The target was a CBS domain-containing protein from the Bacteroidota/Chlorobiota group.

Target sequence: MYTKLVKDLMIPVDLYPTVNQNATMLEAISKLKKANELSQSAQQPFRAVLVKNDEGKIVGKIGHIAFLKALEPKYNQMFDIDKLSRVALSSGYIDSMIQQYSLWEEGIDICKIANDVTVKDIMSPIEQHIDENETIGNAIHKIIMWQTLSILVTRDIEIVGIIRLSDLYNSIEEYLVNSCK

Starting minibinder sequence: SKLEKLLKKVANMIKFMVNVIKKAIKEGKSKAEVKKLIEEAEVVVEYMKQAVIDLILNGKVSNSLLSSSSDDE

Predicted starting complex, target first:
Amino acid sequence: MYTKLVKDLMIPVDLYPTVNQNATMLEAISKLKKANELSQSAQQPFRAVLVKNDEGKIVGKIGHIAFLKALEPKYNQMFDIDKLSRVALSSGYIDSMIQQYSLWEEGIDICKIANDVTVKDIMSPIEQHIDENETIGNAIHKIIMWQTLSILVTRDIEIVGIIRLSDLYNSIEEYLVNSCK
Amino acid sequence: SKLEKLLKKVANMIKFMVNVIKKAIKEGKSKAEVKKLIEEAEVVVEYMKQAVIDLILNGKVSNSLLSSSSDDE
């Protein structure tokens, strides 16, 4: 099972929802919603959109947390949210952020923000990848060590697919439930 | 400038953390709870110090932790 190759379980990049880096946030969210409406019910839903530059190369991805964070621009007044989230701050700090930074006050025009924000400004750049000929076991190892939910798959230098934690786990779950005891 | 914007965020974060610690003391939180808030503030101050150093010396803030946004499948 875990000796099968990543290319045999990955989602090919052509099947993954994508947008151009100059697309609006609303366009990216709409593409994600459409892709999930068209997907087969047995597949795990997409939770991210890939971003292409003007040359058609994949340069980033955007998940649910990045979309939600972008709806409250006042997060940009705080020191580095991504680093703060990794500190595991106590509830005293977390609860006080709402009041002291005035986060999520009524009146945020989220429709205007979704139309004005471009995906290149909120995307995560691509830094981690795995070769398509590596094993599922190697992919699981990288997921565990990098604490990530998906890894872009390469053939040489080209991104050709995505291996997702949900698909890795479902494959293992299915094998264990059907093949053990 | 980029440095002025970063320093303003740093100053605001310090003020924020001091306010939370002062409130905890005023509300009679345990010494252990107050100590934990102070220890967490020390970690945040270290991150802010490094970000300022990186901007001054290299013209940009290190992105290693930002590249690990792991919510996306």

Every structure and every effect on binding reported here came from computation, not from experiment.

The V44Y form of the binder was predicted to grip the target less tightly than the starting design, which remained the parent. Val44, in the binder's second helix, had packed against target Leu84 and Val87. The mutant could not be placed reliably on the target, so its contacts were unknown, but a large aromatic ring may have crowded a spot suited to a small aliphatic group.

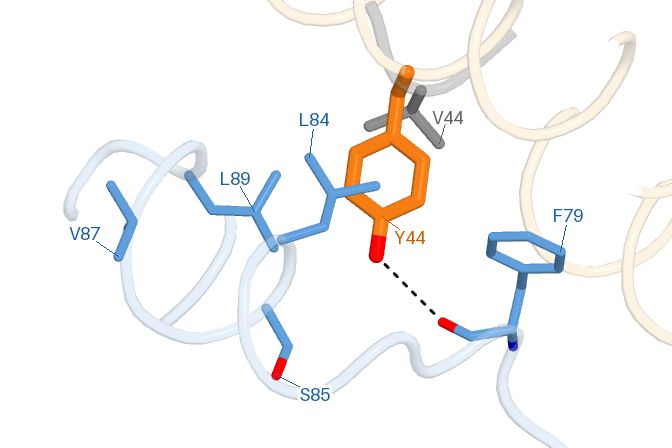
V44Y near target Phe79, Leu84, Val87 and Leu89, with the old side chain in gray, the new one in orange and target residues in blue. The close-ups each come from a single predicted structure, whose polar contacts are dashed; the text counts only contacts that most of the models share.

For E40L, the prediction was that binding deteriorated. Glu40, one turn away on the same helix, had packed against target Leu89 and Ser90 and hydrogen-bonded to both the backbone and side chain of Ser90. No dependable pose emerged for the mutant. A leucine side chain cannot form those bonds, which probably counted against it.

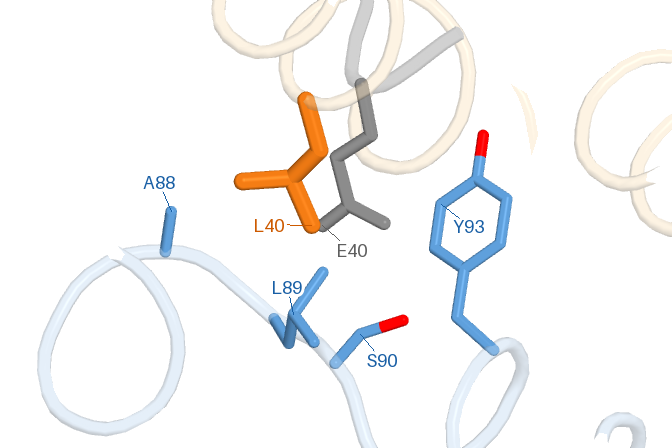
E40L beside target Ala88, Leu89, Ser90 and Tyr93.

When introduced into the binder, M48Q impaired predicted binding. Met48, also in the second helix, had rested against target Phe79. The mutant's placement was uncertain, but a polar amide would plausibly be a poorer partner for that ring than methionine's flexible, nonpolar chain.

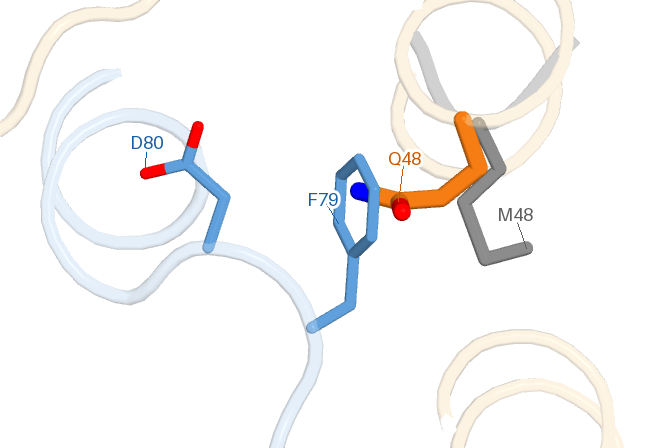
M48Q, overlaid on the parent's pose, near target Phe79 and Asp80.

F16Y compromised the computed affinity. Phe16, in the binder's first helix, had lain against target Tyr93, Ser96, Met97, Gln100 and Tyr101. The mutation added only a hydroxyl, yet the model no longer settled on a trustworthy pose. This largely nonpolar surface may have lacked room, or a bonding partner, for the extra group.

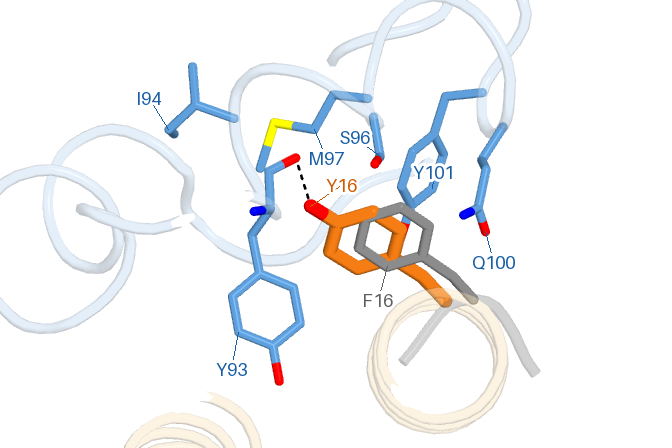
F16Y among target Tyr93, Ser96, Met97, Gln100 and Tyr101.

In terms of predicted binding, L66Q was an improvement, and this mutant became the parent. Leu66, in the binder's C-terminal tail, had only grazed target Asp82, and Gln66 brushed Asp82 and Pro125. Elsewhere, binder Met13 gained contact with target Tyr101. Glutamine may have suited a mostly exposed position better, although such light contacts did not clearly explain the gain.

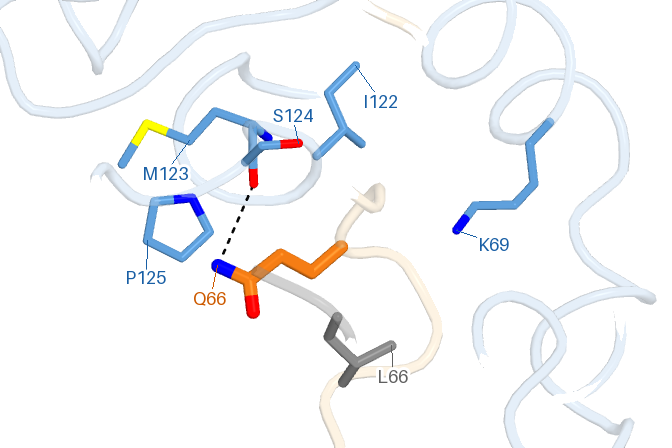
L66Q, with the earlier binder overlaid on the new pose, near target Lys69, Ile122, Ser124 and Pro125.

The S64L form was predicted to hold the target far less tightly than the new parent. The backbone of Ser64, also in the tail, had hydrogen-bonded to target Lys69. Leucine could in principle keep that bond, but no reliable pose was found. Its bulk may have disturbed the path of the tail.

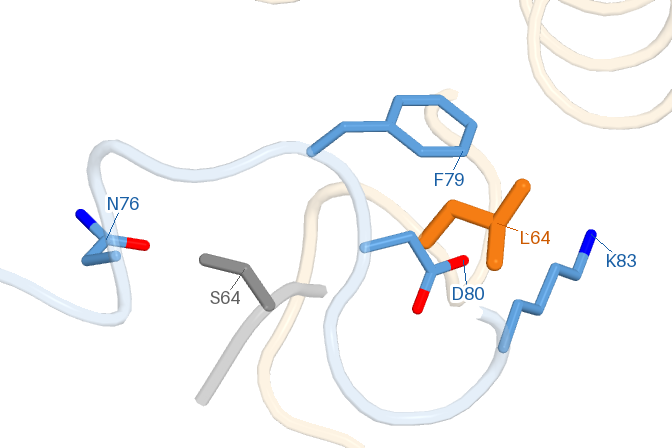
S64L, overlaid on the parent's pose, near target Asn76, Phe79, Asp80 and Lys83.

With E40R, modelled binding deteriorated sharply. The mutation replaced the carboxylate that had bonded to target Ser90 with a longer, positively charged group, and the mutant's position on the target was unresolved. Arginine donates hydrogen bonds, so it probably could not take over glutamate's role as an acceptor.

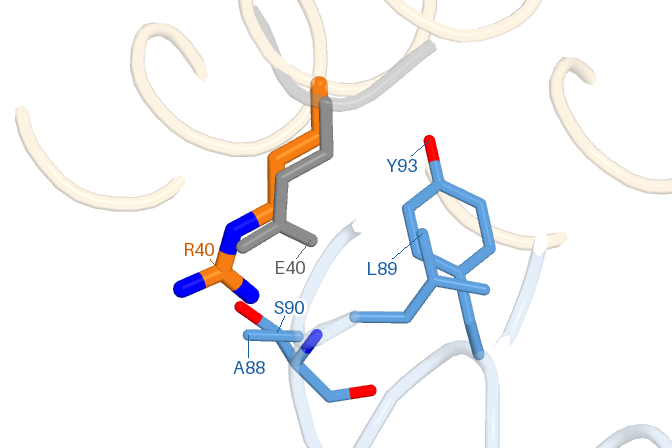
E40R, overlaid on the parent's pose, beside target Leu89, Ser90 and Tyr93.

Introducing F16S severely impaired predicted binding. Binder Ser16 still touched target Gln100 but lost the phenylalanine's contacts with Tyr93, Ser96, Met97 and Tyr101. New packing of binder Glu40 against target Val87 and Tyr93 did not compensate. Together with F16Y, this suggested that the site favored a nonpolar side chain large enough to cover it.

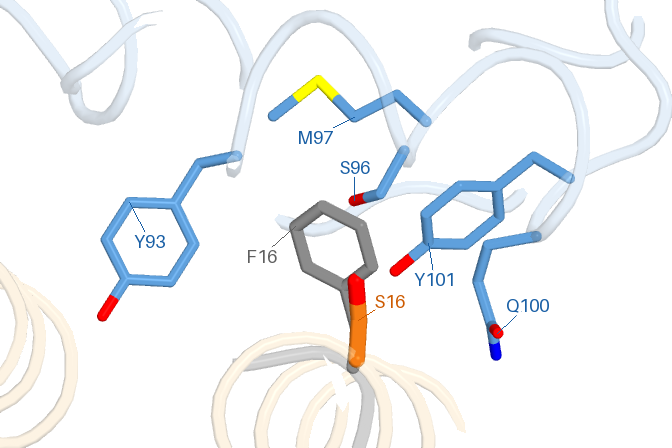
F16S facing target Tyr93, Ser96, Met97, Gln100 and Tyr101.

K9H gave a computed affinity that was badly compromised. Lys9, in the binder's first helix, had hydrogen-bonded to the backbone of target Asn76 and packed against Gln77. His9 did both as well, so the contacts did not account for the drop. Lysine's reach or positive charge may have mattered.

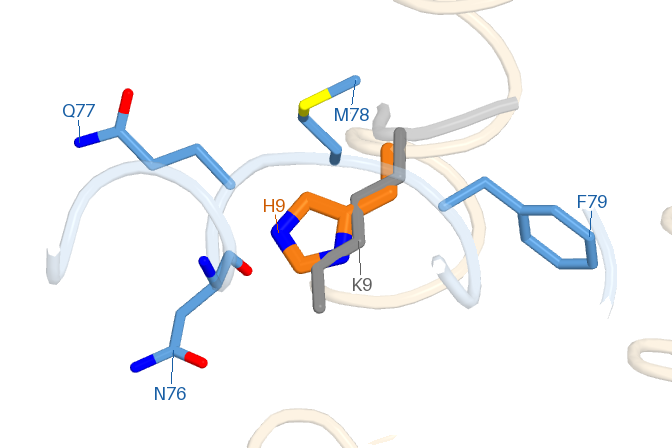
K9H near target Asn76, Gln77, Met78 and Phe79.

S67L was a predicted step backward from the parent. Ser67, in the binder's tail, had made only glancing contact with target Asp82 and Ser124. Leu67 packed against target Arg86 instead, and binder Ser68 gained contact with target Thr148. The added packing did not explain the loss, though it hinted that the tail had shifted.

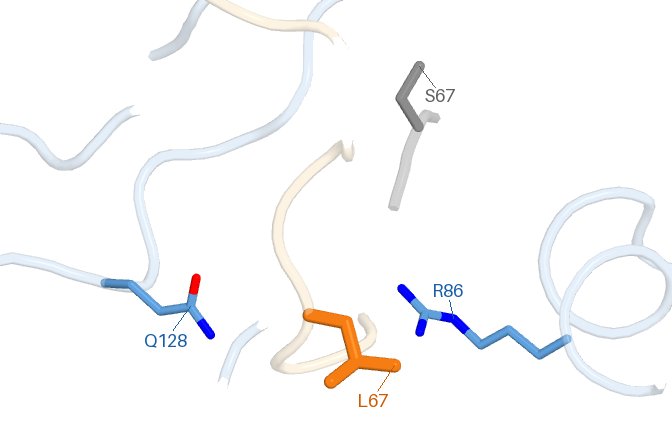
S67L, with the earlier binder overlaid on the new pose, near target Arg86 and Gln128.

The E73M form was predicted to grip the target more tightly, and it replaced the parent. Glu73, the binder's last residue, had formed a salt bridge with target Arg47, hydrogen-bonded to Leu165 and Ser166, and packed against Leu149 and Arg164. Met73 gave these up, but its backbone kept hydrogen bonds to target Tyr16 and Arg47 and added one to Arg164. It now packed against target Tyr16, Ala48, Lys61, Ser150, Leu152 and Ile162, mostly strand residues.

The rest of the tail adjusted. Binder Leu65 met target Asn76, and binder Ser67 bonded to the backbones of target Ile122 and Ser124, while binder Asp72 lost its salt bridge with target Lys61 and its bond to Ser150. Burying methionine in a partly hydrophobic pocket apparently outweighed the lost polar interactions.

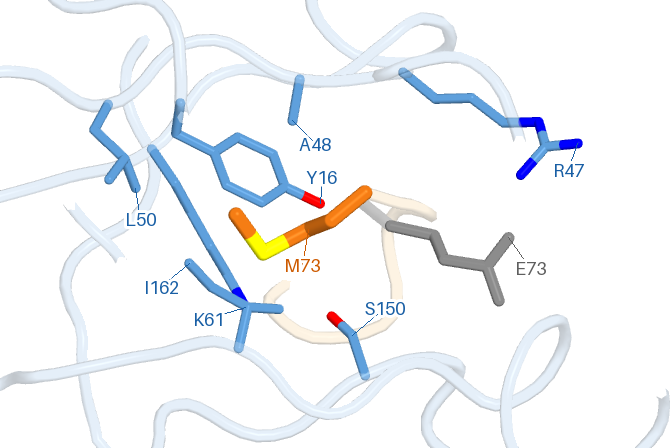
E73M among target Tyr16, Arg47, Ala48, Leu50, Lys61, Ser150 and Ile162.

For M48L, predicted binding declined relative to this parent. Binder Leu48 still packed against target Phe79, and the tail gained contacts with target Met78, Asp82 and Ser124, so the contacts offered no clear cause. Since glutamine had also fared worse, the ring may have favored a side chain that was both nonpolar and unbranched.

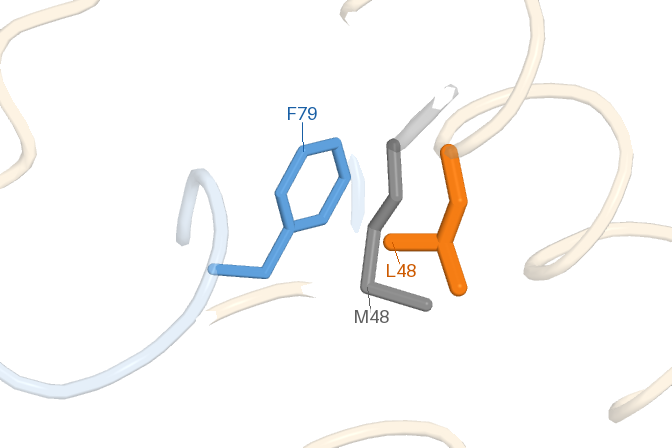
M48L beside target Phe79.

When introduced into the binder, E40D greatly impaired modelled binding. Asp40 kept the hydrogen bonds to target Ser90 and the packing against Leu89 and Tyr93, but no longer packed against Ser90. Binder Met13 and Tyr47 lost contact with target Tyr101 and Lys83, respectively, and the tail's contacts shifted. The shorter side chain may have reached Ser90 only by pulling the helices out of position, implying that length mattered as well as charge.

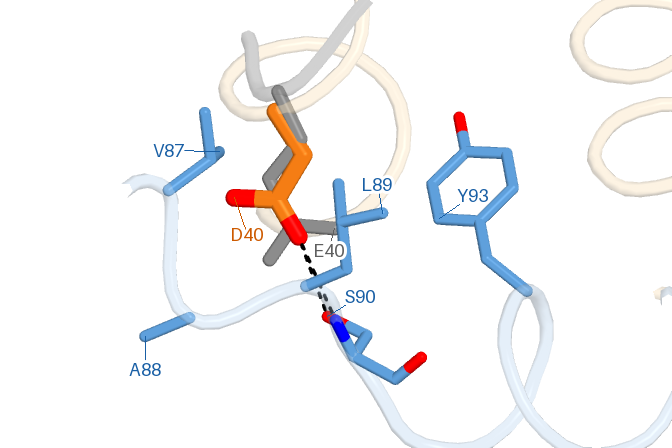
E40D near target Val87, Leu89, Ser90 and Tyr93.

K9L lowered the computed affinity. Binder Lys9 had bonded to the backbone of target Asn76 and, in this parent, packed against Met78, whereas Leu9 only packed against Gln77. Binder Met13 also lost target Tyr101, and binder Ser67 lost its bonds to the backbones of target Ile122 and Ser124. Because histidine had kept the Asn76 bond and still done poorly, lysine's long, charged chain probably contributed more than that bond alone.

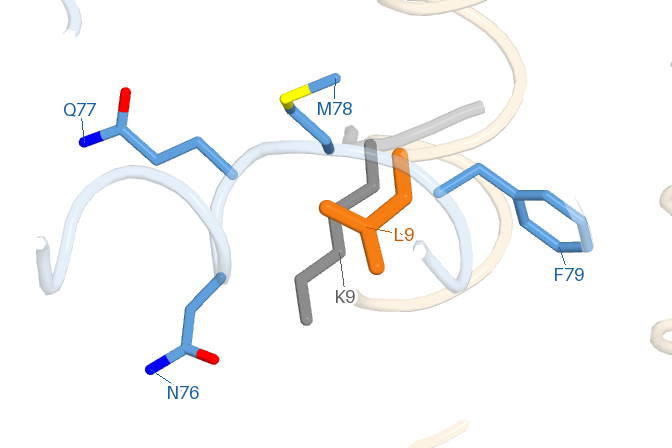
K9L near target Asn76, Gln77, Met78 and Phe79.

In predicted binding, F16L was an advance over the parent and was retained. Binder Leu16 preserved the packing against target Tyr93, Ser96, Met97 and Gln100, but not Tyr101. Binder Lys9 gained contact with target Phe79, and the backbone of binder Asn12 bonded to target Gln100. Binder Met13, Leu65 and Ser67 lost contacts with target Tyr101, Asn76 and Ile122, respectively. Leucine may have let the helix settle more comfortably while still providing the nonpolar cover that serine lacked.

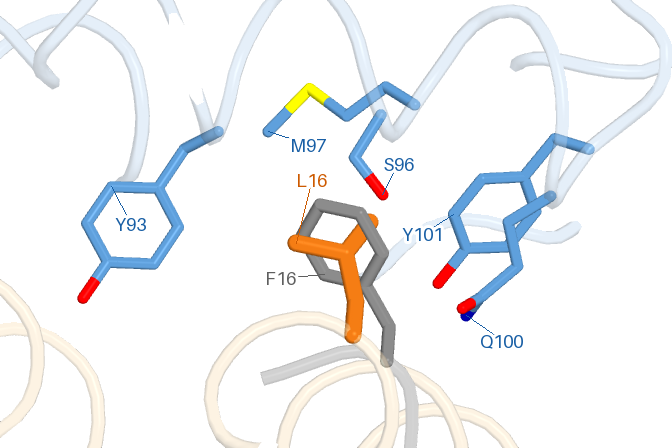
F16L among target Tyr93, Ser96, Met97, Gln100 and Tyr101.

The best design was therefore F16L/L66Q/E73M. It was predicted to bind far better than the starting design, and its interface was modelled with confidence.

Final sequence: SKLEKLLKKVANMIKLMVNVIKKAIKEGKSKAEVKKLIEEAEVVVEYMKQAVIDLILNGKVSNSLQSSSSDDM

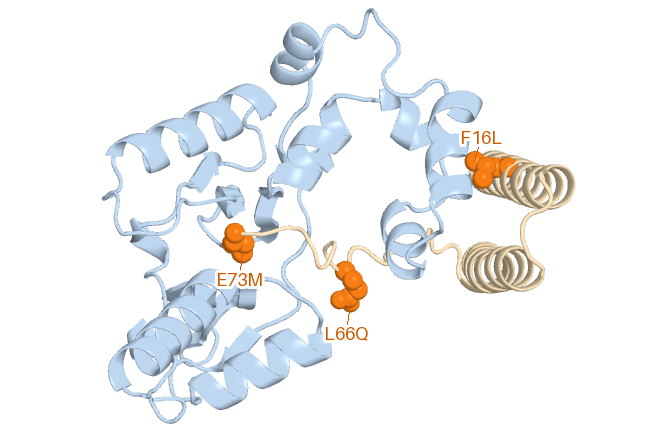
The final complex, with the target in pale blue, the binder in pale orange and the side chains of F16L/L66Q/E73M as orange spheres.

Overall, the predictions favored a binder whose helices covered the target's nonpolar residues from Met78 to Met97. Binder Leu6, Tyr47, Met48 and Ala51 surrounded target Phe79, while binder Met13, Val43 and Val44 covered target Leu84 and Val87 between them. Binder Leu16, Met17, Val20 and Leu37 met target Tyr93. Among the side chains tested, the preferred ones were a medium-sized aliphatic group at position 16, a small one at 44 and methionine at 48. The favored polar anchors were binder Lys9 at target Asn76 and binder Glu40 at target Ser90.

In the binder's tail, the predictions favored methionine at 73 to fill the pocket by target Leu50, Leu152 and Ile162, and polar residues at 64, 66 and 67. They disfavored leucine at those polar tail positions, tyrosine at 16 or 44, and serine at 16. Every tested replacement of Lys9, Glu40 or Met48 also weakened predicted binding, even when it looked conservative.